A binding site made mostly of aromatic rings and small nonpolar side chains poses a chemical problem: a binder must cover greasy surface closely without stranding polar groups away from water. The target here, a YdcF family protein from Propionibacteriaceae, presents such a site, spread over helices and loops.

Target sequence: MPSSASPEAAKRNRPCARSGAIGTLGFGALSLAAVAGSVGFVRATAAGHLFSAETVPAAPVALVLGALVFPDGTPSPFLAARLDLARSLWAAGKVTTILVSGDSLAPEYNEPDAMRHYLIASGVPAEQVLVDDAGLDTYQSCAQALRHFGVSELIVVTQSYHLPRAVATCLRLGIRATGVGDDTARQFTAAWRRCAIRDQIACVKTVIDLLTDHRRWPPRLHRMRPPKPERSPRKARRR

Starting minibinder, 72 residues: MSREKLKEEMKDSMLDLSESGNNPKLEEKYLEKFREFREDLKNLTEEDWEELEPAAKFVGQEDFFKKVKSLR

Computed backbone of the complex, before any changes:
Amino acid sequence: MPSSASPEAAKRNRPCARSGAIGTLGFGALSLAAVAGSVGFVRATAAGHLFSAETVPAAPVALVLGALVFPDGTPSPFLAARLDLARSLWAAGKVTTILVSGDSLAPEYNEPDAMRHYLIASGVPAEQVLVDDAGLDTYQSCAQALRHFGVSELIVVTQSYHLPRAVATCLRLGIRATGVGDDTARQFTAAWRRCAIRDQIACVKTVIDLLTDHRRWPPRLHRMRPPKPERSPRKARRR
Amino acid sequence: MSREKLKEEMKDSMLDLSESGNNPKLEEKYLEKFREFREDLKNLTEEDWEELEPAAKFVGQEDFFKKVKSLR
Repeated sequence: MPSSASPEAAKRNRPCARSGAIGTLGFGALSLAAVAGSVGFVRATAAGHLFSAETVPAAPVALVLGALVFPDGTPSPFLAARLDLARSLWAAGKVTTILVSGDSLAPEYNEPDAMRHYLIASGVPAEQVLVDDAGLDTYQSCAQALRHFGVSELIVVTQSYHLPRAVATCLRLGIRATGVGDDTARQFTAAWRRCAIRDQIACVKTVIDLLTDHRRWPPRLHRMRPPKPERSPRKARRR
Repeated sequence: MSREKLKEEMKDSMLDLSESGNNPKLEEKYLEKFREFREDLKNLTEEDWEELEPAAKFVGQEDFFKKVKSLR
């Protein structure tokens, strides 16, 4: 403990080495337990709801979760992979409508409008693409689909590392949800690993969002942000 | 650097460059990095290059990929 502290301050601020080690280990163990418990909850909830594109039961809507869109309106490679997967489900008759969900806080463009434009350019009729511009995170995207768009049955489309959490979120909000995951971006092994690890930690946030659901609906204006810093730390890489 | 690590670094660089919006300073930084690994690039097999080409297409970095390949 700080030797500069008075005897009382030293007692308050300086656990003994055993006490400090126990406190650090105890905090670390509680954090790991919270993550493990949340991951277990998410995986158990999503179990039996995850499919390949070929085997997924048909549903009215594919919900495409947002990720980075570049300033020129181009979807990032990971987002483009999600959109391509959703288009393939539509082309195969698995869905009739694609709901793209993202945020619209960038002053020069609307993230879900860019996703819509991509799908239209890929051959999806404009009237079959819906836009949710209040999908600030996984919870809000699922809540918006049900409570704003009236969509009670859907296929969630995102990267496979994110899929259990997204499907579990939709299911717990009362949506009849299945999921189809993109694996084509898995070829970027280091990026995929980083995103997968962050997704496991995000399961804690998912549990919290679900426990506080009534406090968060209807969405607040907190989705408004100042102009985002270009290339800000990795939050431009959606999980 | 091992062949597998070099391939991983090339994929990471291409993805990062794509996500940067083709930042010229970042492109030059990566080209300089791979120029320093020129001897390691010569150790990549044709199968290694065939694995990397679709990754470059996936992230829209075909031009950068050609530049790195030409450093050999």

Every structure and binding outcome below was predicted by computation, and none was measured experimentally.

In the starting model, the binder's first helix laid Lys11 against target Phe188, Leu15 against Pro77 and Phe188, and Glu19 against Phe70. From the third helix, binder Val59 met target Pro77 and Phe188, while binder Phe58 reached both of these along with Ala81, Thr184 and Ala185. Each step changed the binder and was compared with the reference, the best design up to that point.

## Step 1: K11R and L15F

Together, K11R and L15F left predicted binding about the same. Arg11 kept the contact with target Phe188 and added Gln187, while Phe15 extended leucine's reach to Phe78 and Ala191. Binder Asp12 gained hydrogen bonds to the backbone of target Thr189 and Ala190, but binder Glu19 lost Phe70 and binder Phe58 lost Thr184. Gains and losses may have cancelled, and the starting design remained the reference.

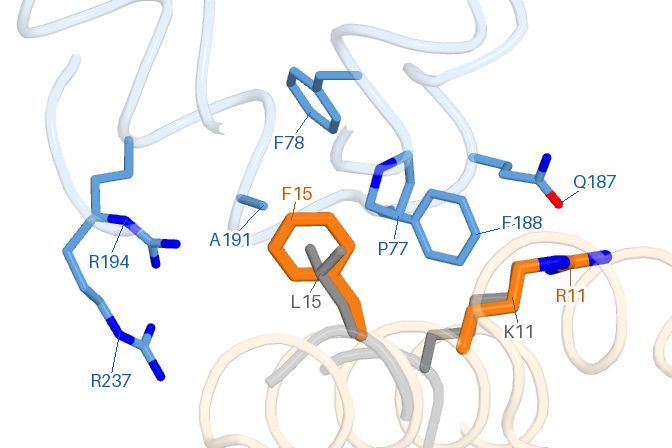
K11R and L15F near target Pro77, Phe78, Gln187 and Phe188, with old side chains gray, new ones orange and target residues blue. The close-ups each come from a single predicted structure, whose polar contacts are dashed; the text counts only contacts that most of the models share.

## Step 2: S18N and G60H

S18N with G60H gave a better predicted binder. In the first helix, Ser18 had only grazed target Phe70 and Pro77, whereas the longer Asn18 rested against both. Loop position 60 made no lasting target contact as either glycine or histidine. The contacts point to Asn18, although the changes were not separated. Both were carried forward.

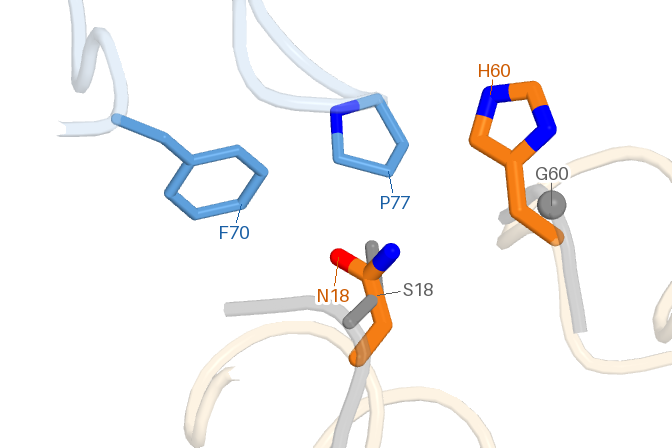
S18N and G60H, with target Phe70 and Pro77.

## Step 3: F58V and V59I

The calculation strongly disfavored F58V with V59I, and the binder could no longer be placed reliably. Valine lacks the broad ring with which Phe58 had spanned the target from Pro77 to Phe188, and isoleucine adds bulk next door. Either could have spoiled the fit, and neither was kept.

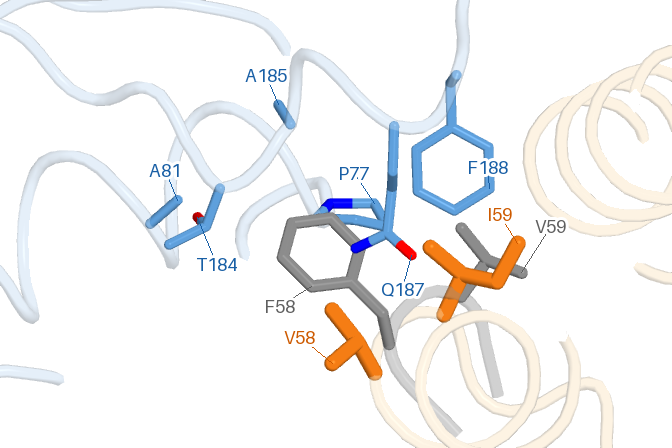
F58V and V59I laid onto the earlier pose, near target Pro77, Ala81, Thr184 and Phe188.

## Step 4: L15Q and F58W

With L15Q and F58W, the design was expected to be a much weaker binder, and its position became uncertain. Glutamine put a polar amide where Leu15 had touched target Phe78 and Phe188. Tryptophan may have been too large for the space Phe58 filled. The pair was dropped without revealing which mattered more.

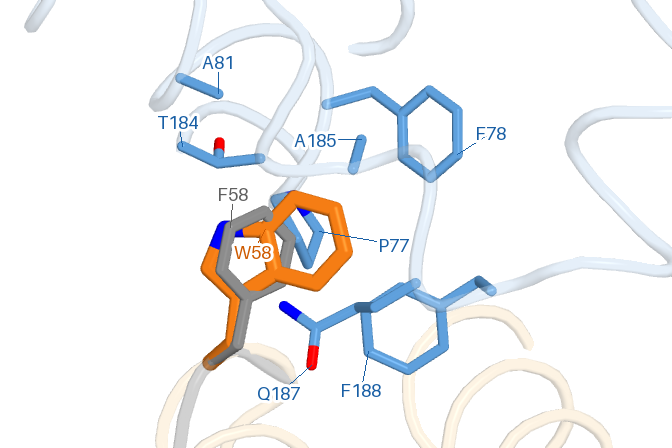
F58W laid onto the earlier pose, among target Pro77, Ala81, Ala185 and Phe188.

## Step 5: A55H

A55H alone made a far poorer predicted binder, with no dependable bound arrangement. Ala55, in the third helix, had set its methyl group against target Phe188. So close an approach probably leaves little room for a polar ring, and alanine stayed.

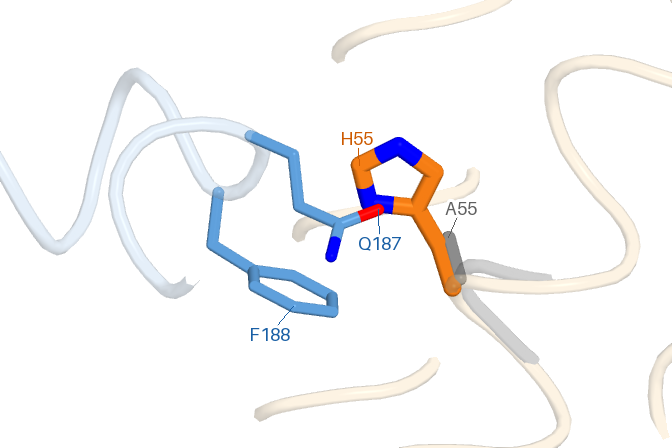
A55H laid onto the earlier pose, beside target Gln187 and Phe188.

## Step 6: K11W

K11W was heavily disfavored by the calculation, which found no convincing placement. Lys11 had lain against target Phe188. Lysine can offer its flexible hydrocarbon stem to a ring while leaving its charge in water, something a rigid indole cannot imitate. The reference was unchanged.

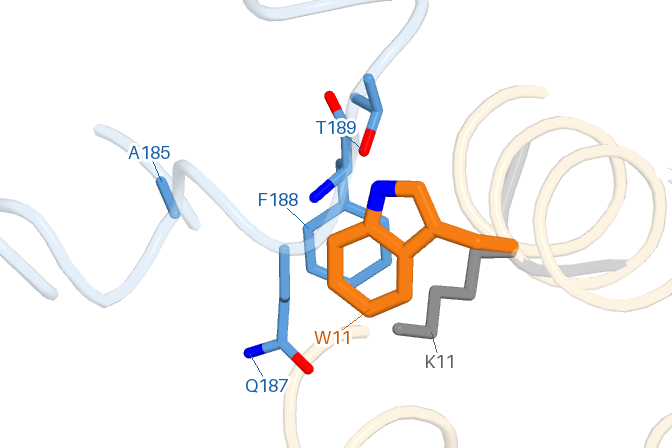
K11W laid onto the earlier pose, near target Gln187, Phe188 and Thr189.

## Step 7: K11T

K11T also produced a much poorer predicted binder without a settled position, and was discarded. Since small threonine fared like tryptophan, excess bulk cannot be the whole explanation. Contact with target Phe188 may call for a long, flexible, positively charged side chain, which would fit the tolerance of arginine in step 1.

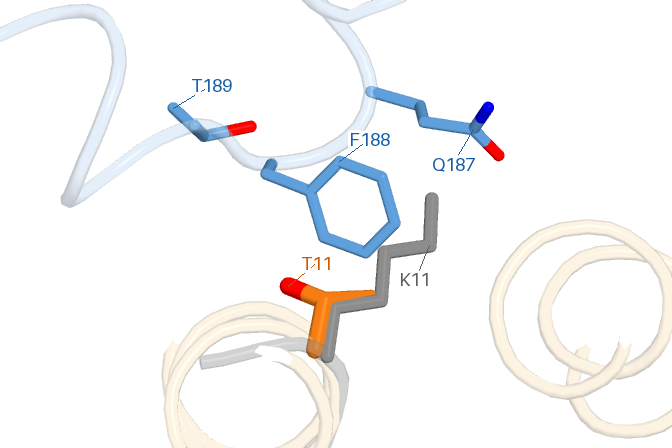
K11T, with target Gln187, Phe188 and Thr189.

## Step 8: K11I and A55K

Combining K11I and A55K gave a design expected to be a far weaker binder. Both original residues had touched target Phe188, and the variant had no reliable pose. Isoleucine removed length and charge at one position while lysine plausibly crowded the other. Neither was retained.

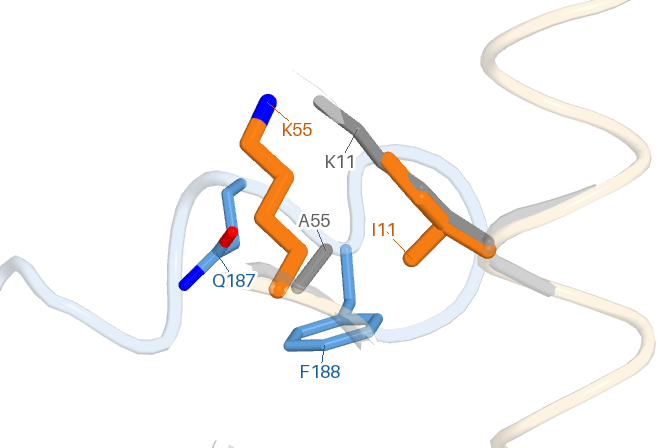
K11I and A55K laid onto the earlier pose, beside target Gln187 and Phe188.

## Step 9: D12K

The calculation strongly disfavored D12K and could not position the variant with confidence. Asp12, in the first helix, had sat against target Ala190. A long, positive side chain may fit poorly there, particularly with target Arg194 nearby. Aspartate remained in the reference.

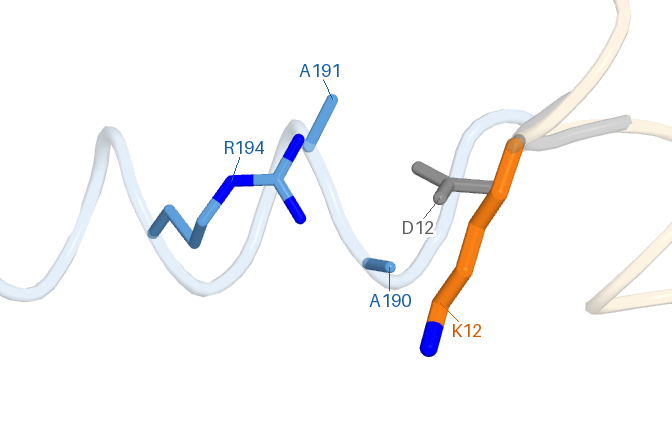
D12K laid onto the earlier pose, near target Ala190, Ala191 and Arg194.

## Step 10: K11L and A55W

K11L with A55W yielded a much poorer predicted binder, again without a trustworthy pose. Both changes put greasier residues beside target Phe188, but hydrophobic contact also requires a matching shape. Tryptophan probably overfilled alanine's space, although the loss of Lys11 might have been enough. Both were set aside.

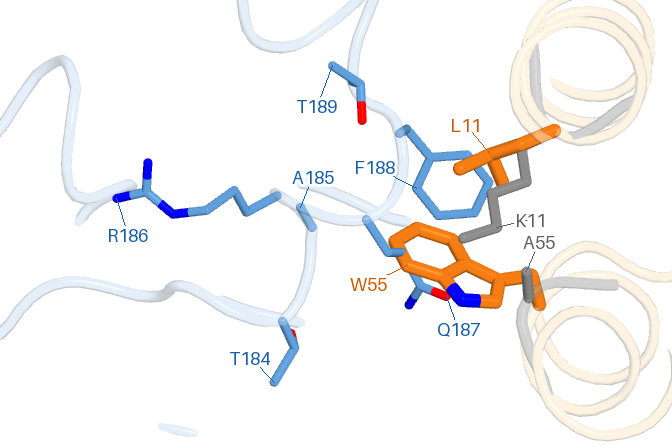
K11L and A55W laid onto the earlier pose, along target Thr184 to Thr189.

## Step 11: Y30F and S70A

The pair Y30F and S70A was disfavored by the calculation and dropped. Each removed a hydroxyl, from the second and fourth helices respectively, and neither position held a target contact before or after. Elsewhere, binder Glu8 lost its salt bridge to target Arg193, and binder Leu15 lost Phe78. The contacts do not explain how these distant changes acted.

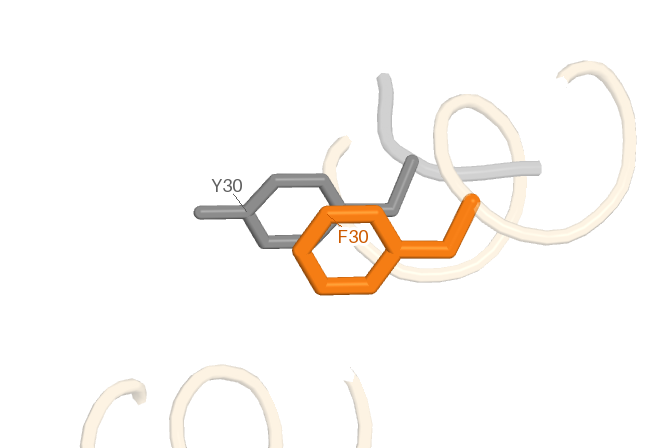
Y30F, with no target residue close enough to be drawn.

## Step 12: E8H and D12H

E8H and D12H together made a far poorer predicted binder whose placement was unresolved. In the first helix, Glu8 had touched target Thr189 and paired with Arg193, while Asp12 had met Ala190. The histidines removed negative charge and added rings beside an arginine-bearing stretch, either of which could have hurt. The reference stood.

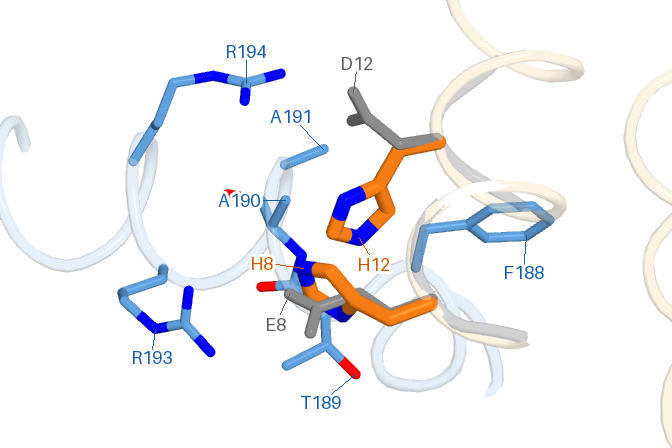
E8H and D12H laid onto the earlier pose, near target Thr189, Ala190, Arg193 and Arg194.

## Step 13: K11T and V59I

A much weaker binder was expected from K11T with V59I, and no clear pose emerged. The original residues had both touched target Phe188, with Val59 also meeting Pro77. K11T had already done comparable harm alone, so this discarded pair says little about isoleucine at 59.

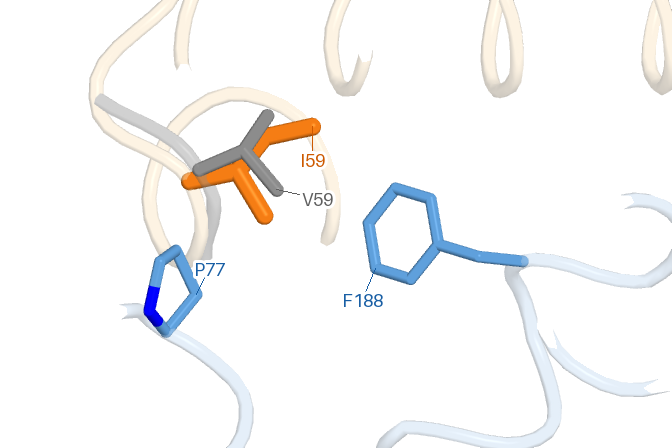
V59I laid onto the earlier pose, beside target Pro77 and Phe188.

## Step 14: E19L and G21Q

E19L with G21Q was favored by the calculation and became the reference. Glu19 had by now only brushed target Phe70, whereas Leu19 settled against it. Gln21, in the adjoining loop, reached the same ring, which glycine had not. Better coverage of Phe70 is a plausible cause, though credit cannot be divided. The gain came despite losing the salt bridge between binder Glu8 and target Arg193.

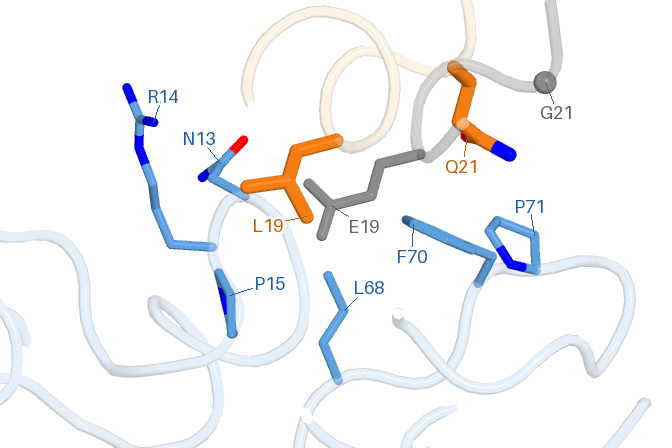
E19L and G21Q, near target Leu68, Phe70 and Pro71.

## Step 15: L15K

L15K gave a far poorer predicted binder that could not be placed reliably. Leu15 had rested on target Phe188, and lysine would bring a charge into these largely nonpolar surroundings. A need for hydrophobicity would also fit the earlier variants containing Phe15 and Gln15. Leucine stayed.

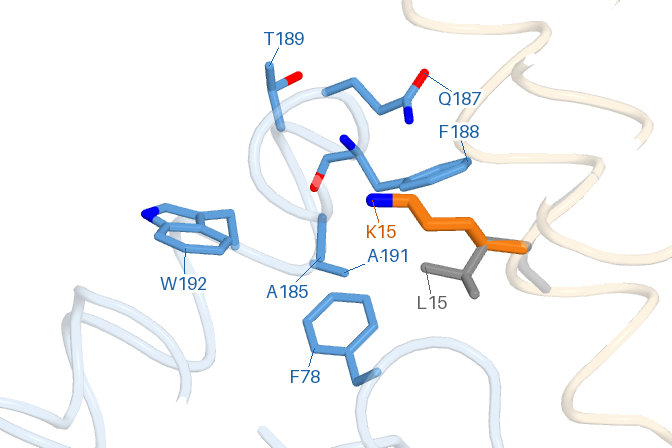
L15K laid onto the earlier pose, near target Phe78, Phe188 and Ala191.

## Step 16: D12N

D12N made a better predicted binder and was carried forward. In the reference, Asp12 only skimmed target residues Phe188 to Ala191. Asn12 formed hydrogen bonds to the backbone of Thr189 and Ala190 and to the Thr189 side chain, and it lay against Ala190. Binder Leu15 also regained target Pro77. Asparagine keeps aspartate's size but is neutral and can donate as well as accept hydrogen bonds, which probably suits this backbone better than aspartate or the larger lysine and histidine.

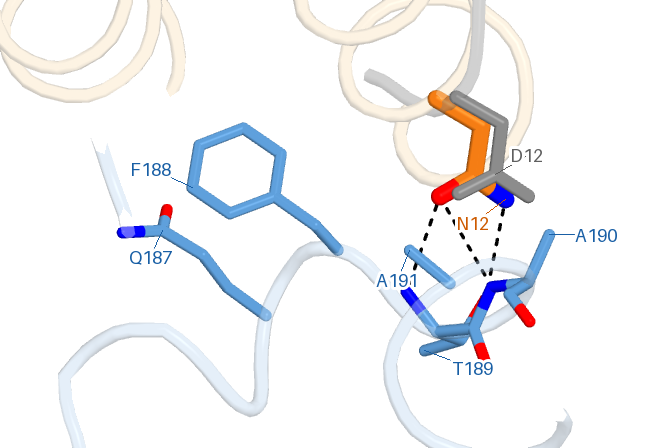
D12N, with target Thr189, Ala190 and Ala191.

## Step 17: E8F and L19Q

With E8F and L19Q, the design was expected to be a much weaker binder. Glu8 had hydrogen-bonded to target Thr189, and Leu19 had covered Phe70. The variant adopted a different pose, with Phe8 against target Ala80 and Gln19 against Ala191 and Arg194. Losing a polar anchor and a nonpolar contact together may have allowed the shift. Neither change was kept.

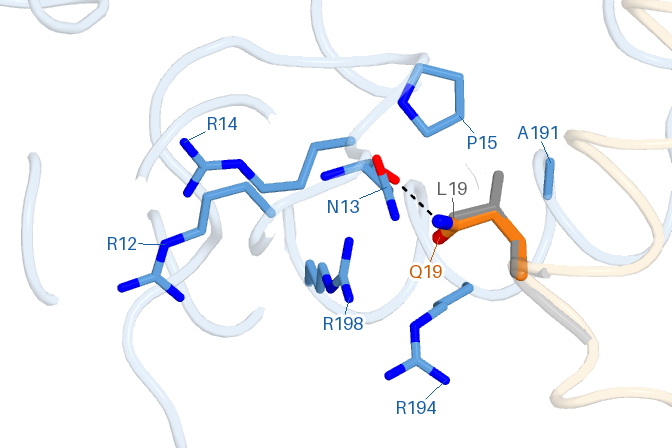
L19Q with the old binder laid onto the new pose, near target Ala191, Arg194 and Arg198.

## Step 18: E8Q and L19E

The calculation strongly disfavored E8Q with L19E, and the pose again differed from the reference. Gln8 left target Thr189 and merely grazed Phe70, Thr74 and Pro75. Glu19 left Phe70 for Ala190, Ala191 and salt bridges with Arg194 and Arg198, which did not compensate. Earlier references had held the original pose with Glu19, so suspicion falls partly on losing Glu8, although that change was never tested alone. The reference stood.

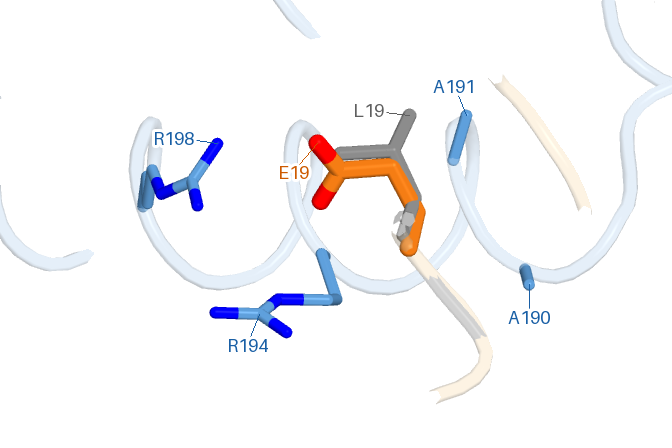
L19E with the old binder laid onto the new pose, near target Ala190, Ala191, Arg194 and Arg198.

## The resulting design and its site

The best design came from step 16 and carried D12N, S18N, E19L, G21Q and G60H. It was a far better predicted binder than the start, with a confidently modelled interface.

Final sequence: MSREKLKEEMKNSMLDLNLSQNNPKLEEKYLEKFREFREDLKNLTEEDWEELEPAAKFVHQEDFFKKVKSLR

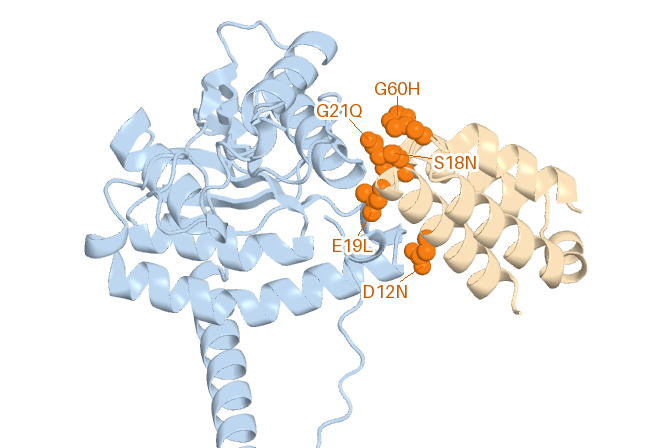
The final complex, with the target pale blue, the binder pale orange and side chains that differ from the start as orange spheres.

The predictions favor a close fit around target Phe188 and Pro77. On the binder, that means a long, flexible, positive residue at 11, a nonpolar one at 15 and a small one at 55. Phe58 and Val59 complete this core and are best retained, though neither was changed in isolation.

At the edges, the predictions favor covering target Phe70 with Asn18, Leu19 and Gln21, and supplying hydrogen bonds to the Thr189 and Ala190 stretch from Glu8 and a compact, neutral amide at 12. They argue against lysine at 12 or 15, short or bulky uncharged residues at 11, enlarging Ala55, and giving up the contacts of Glu8 and Leu19 together, even in exchange for new salt bridges.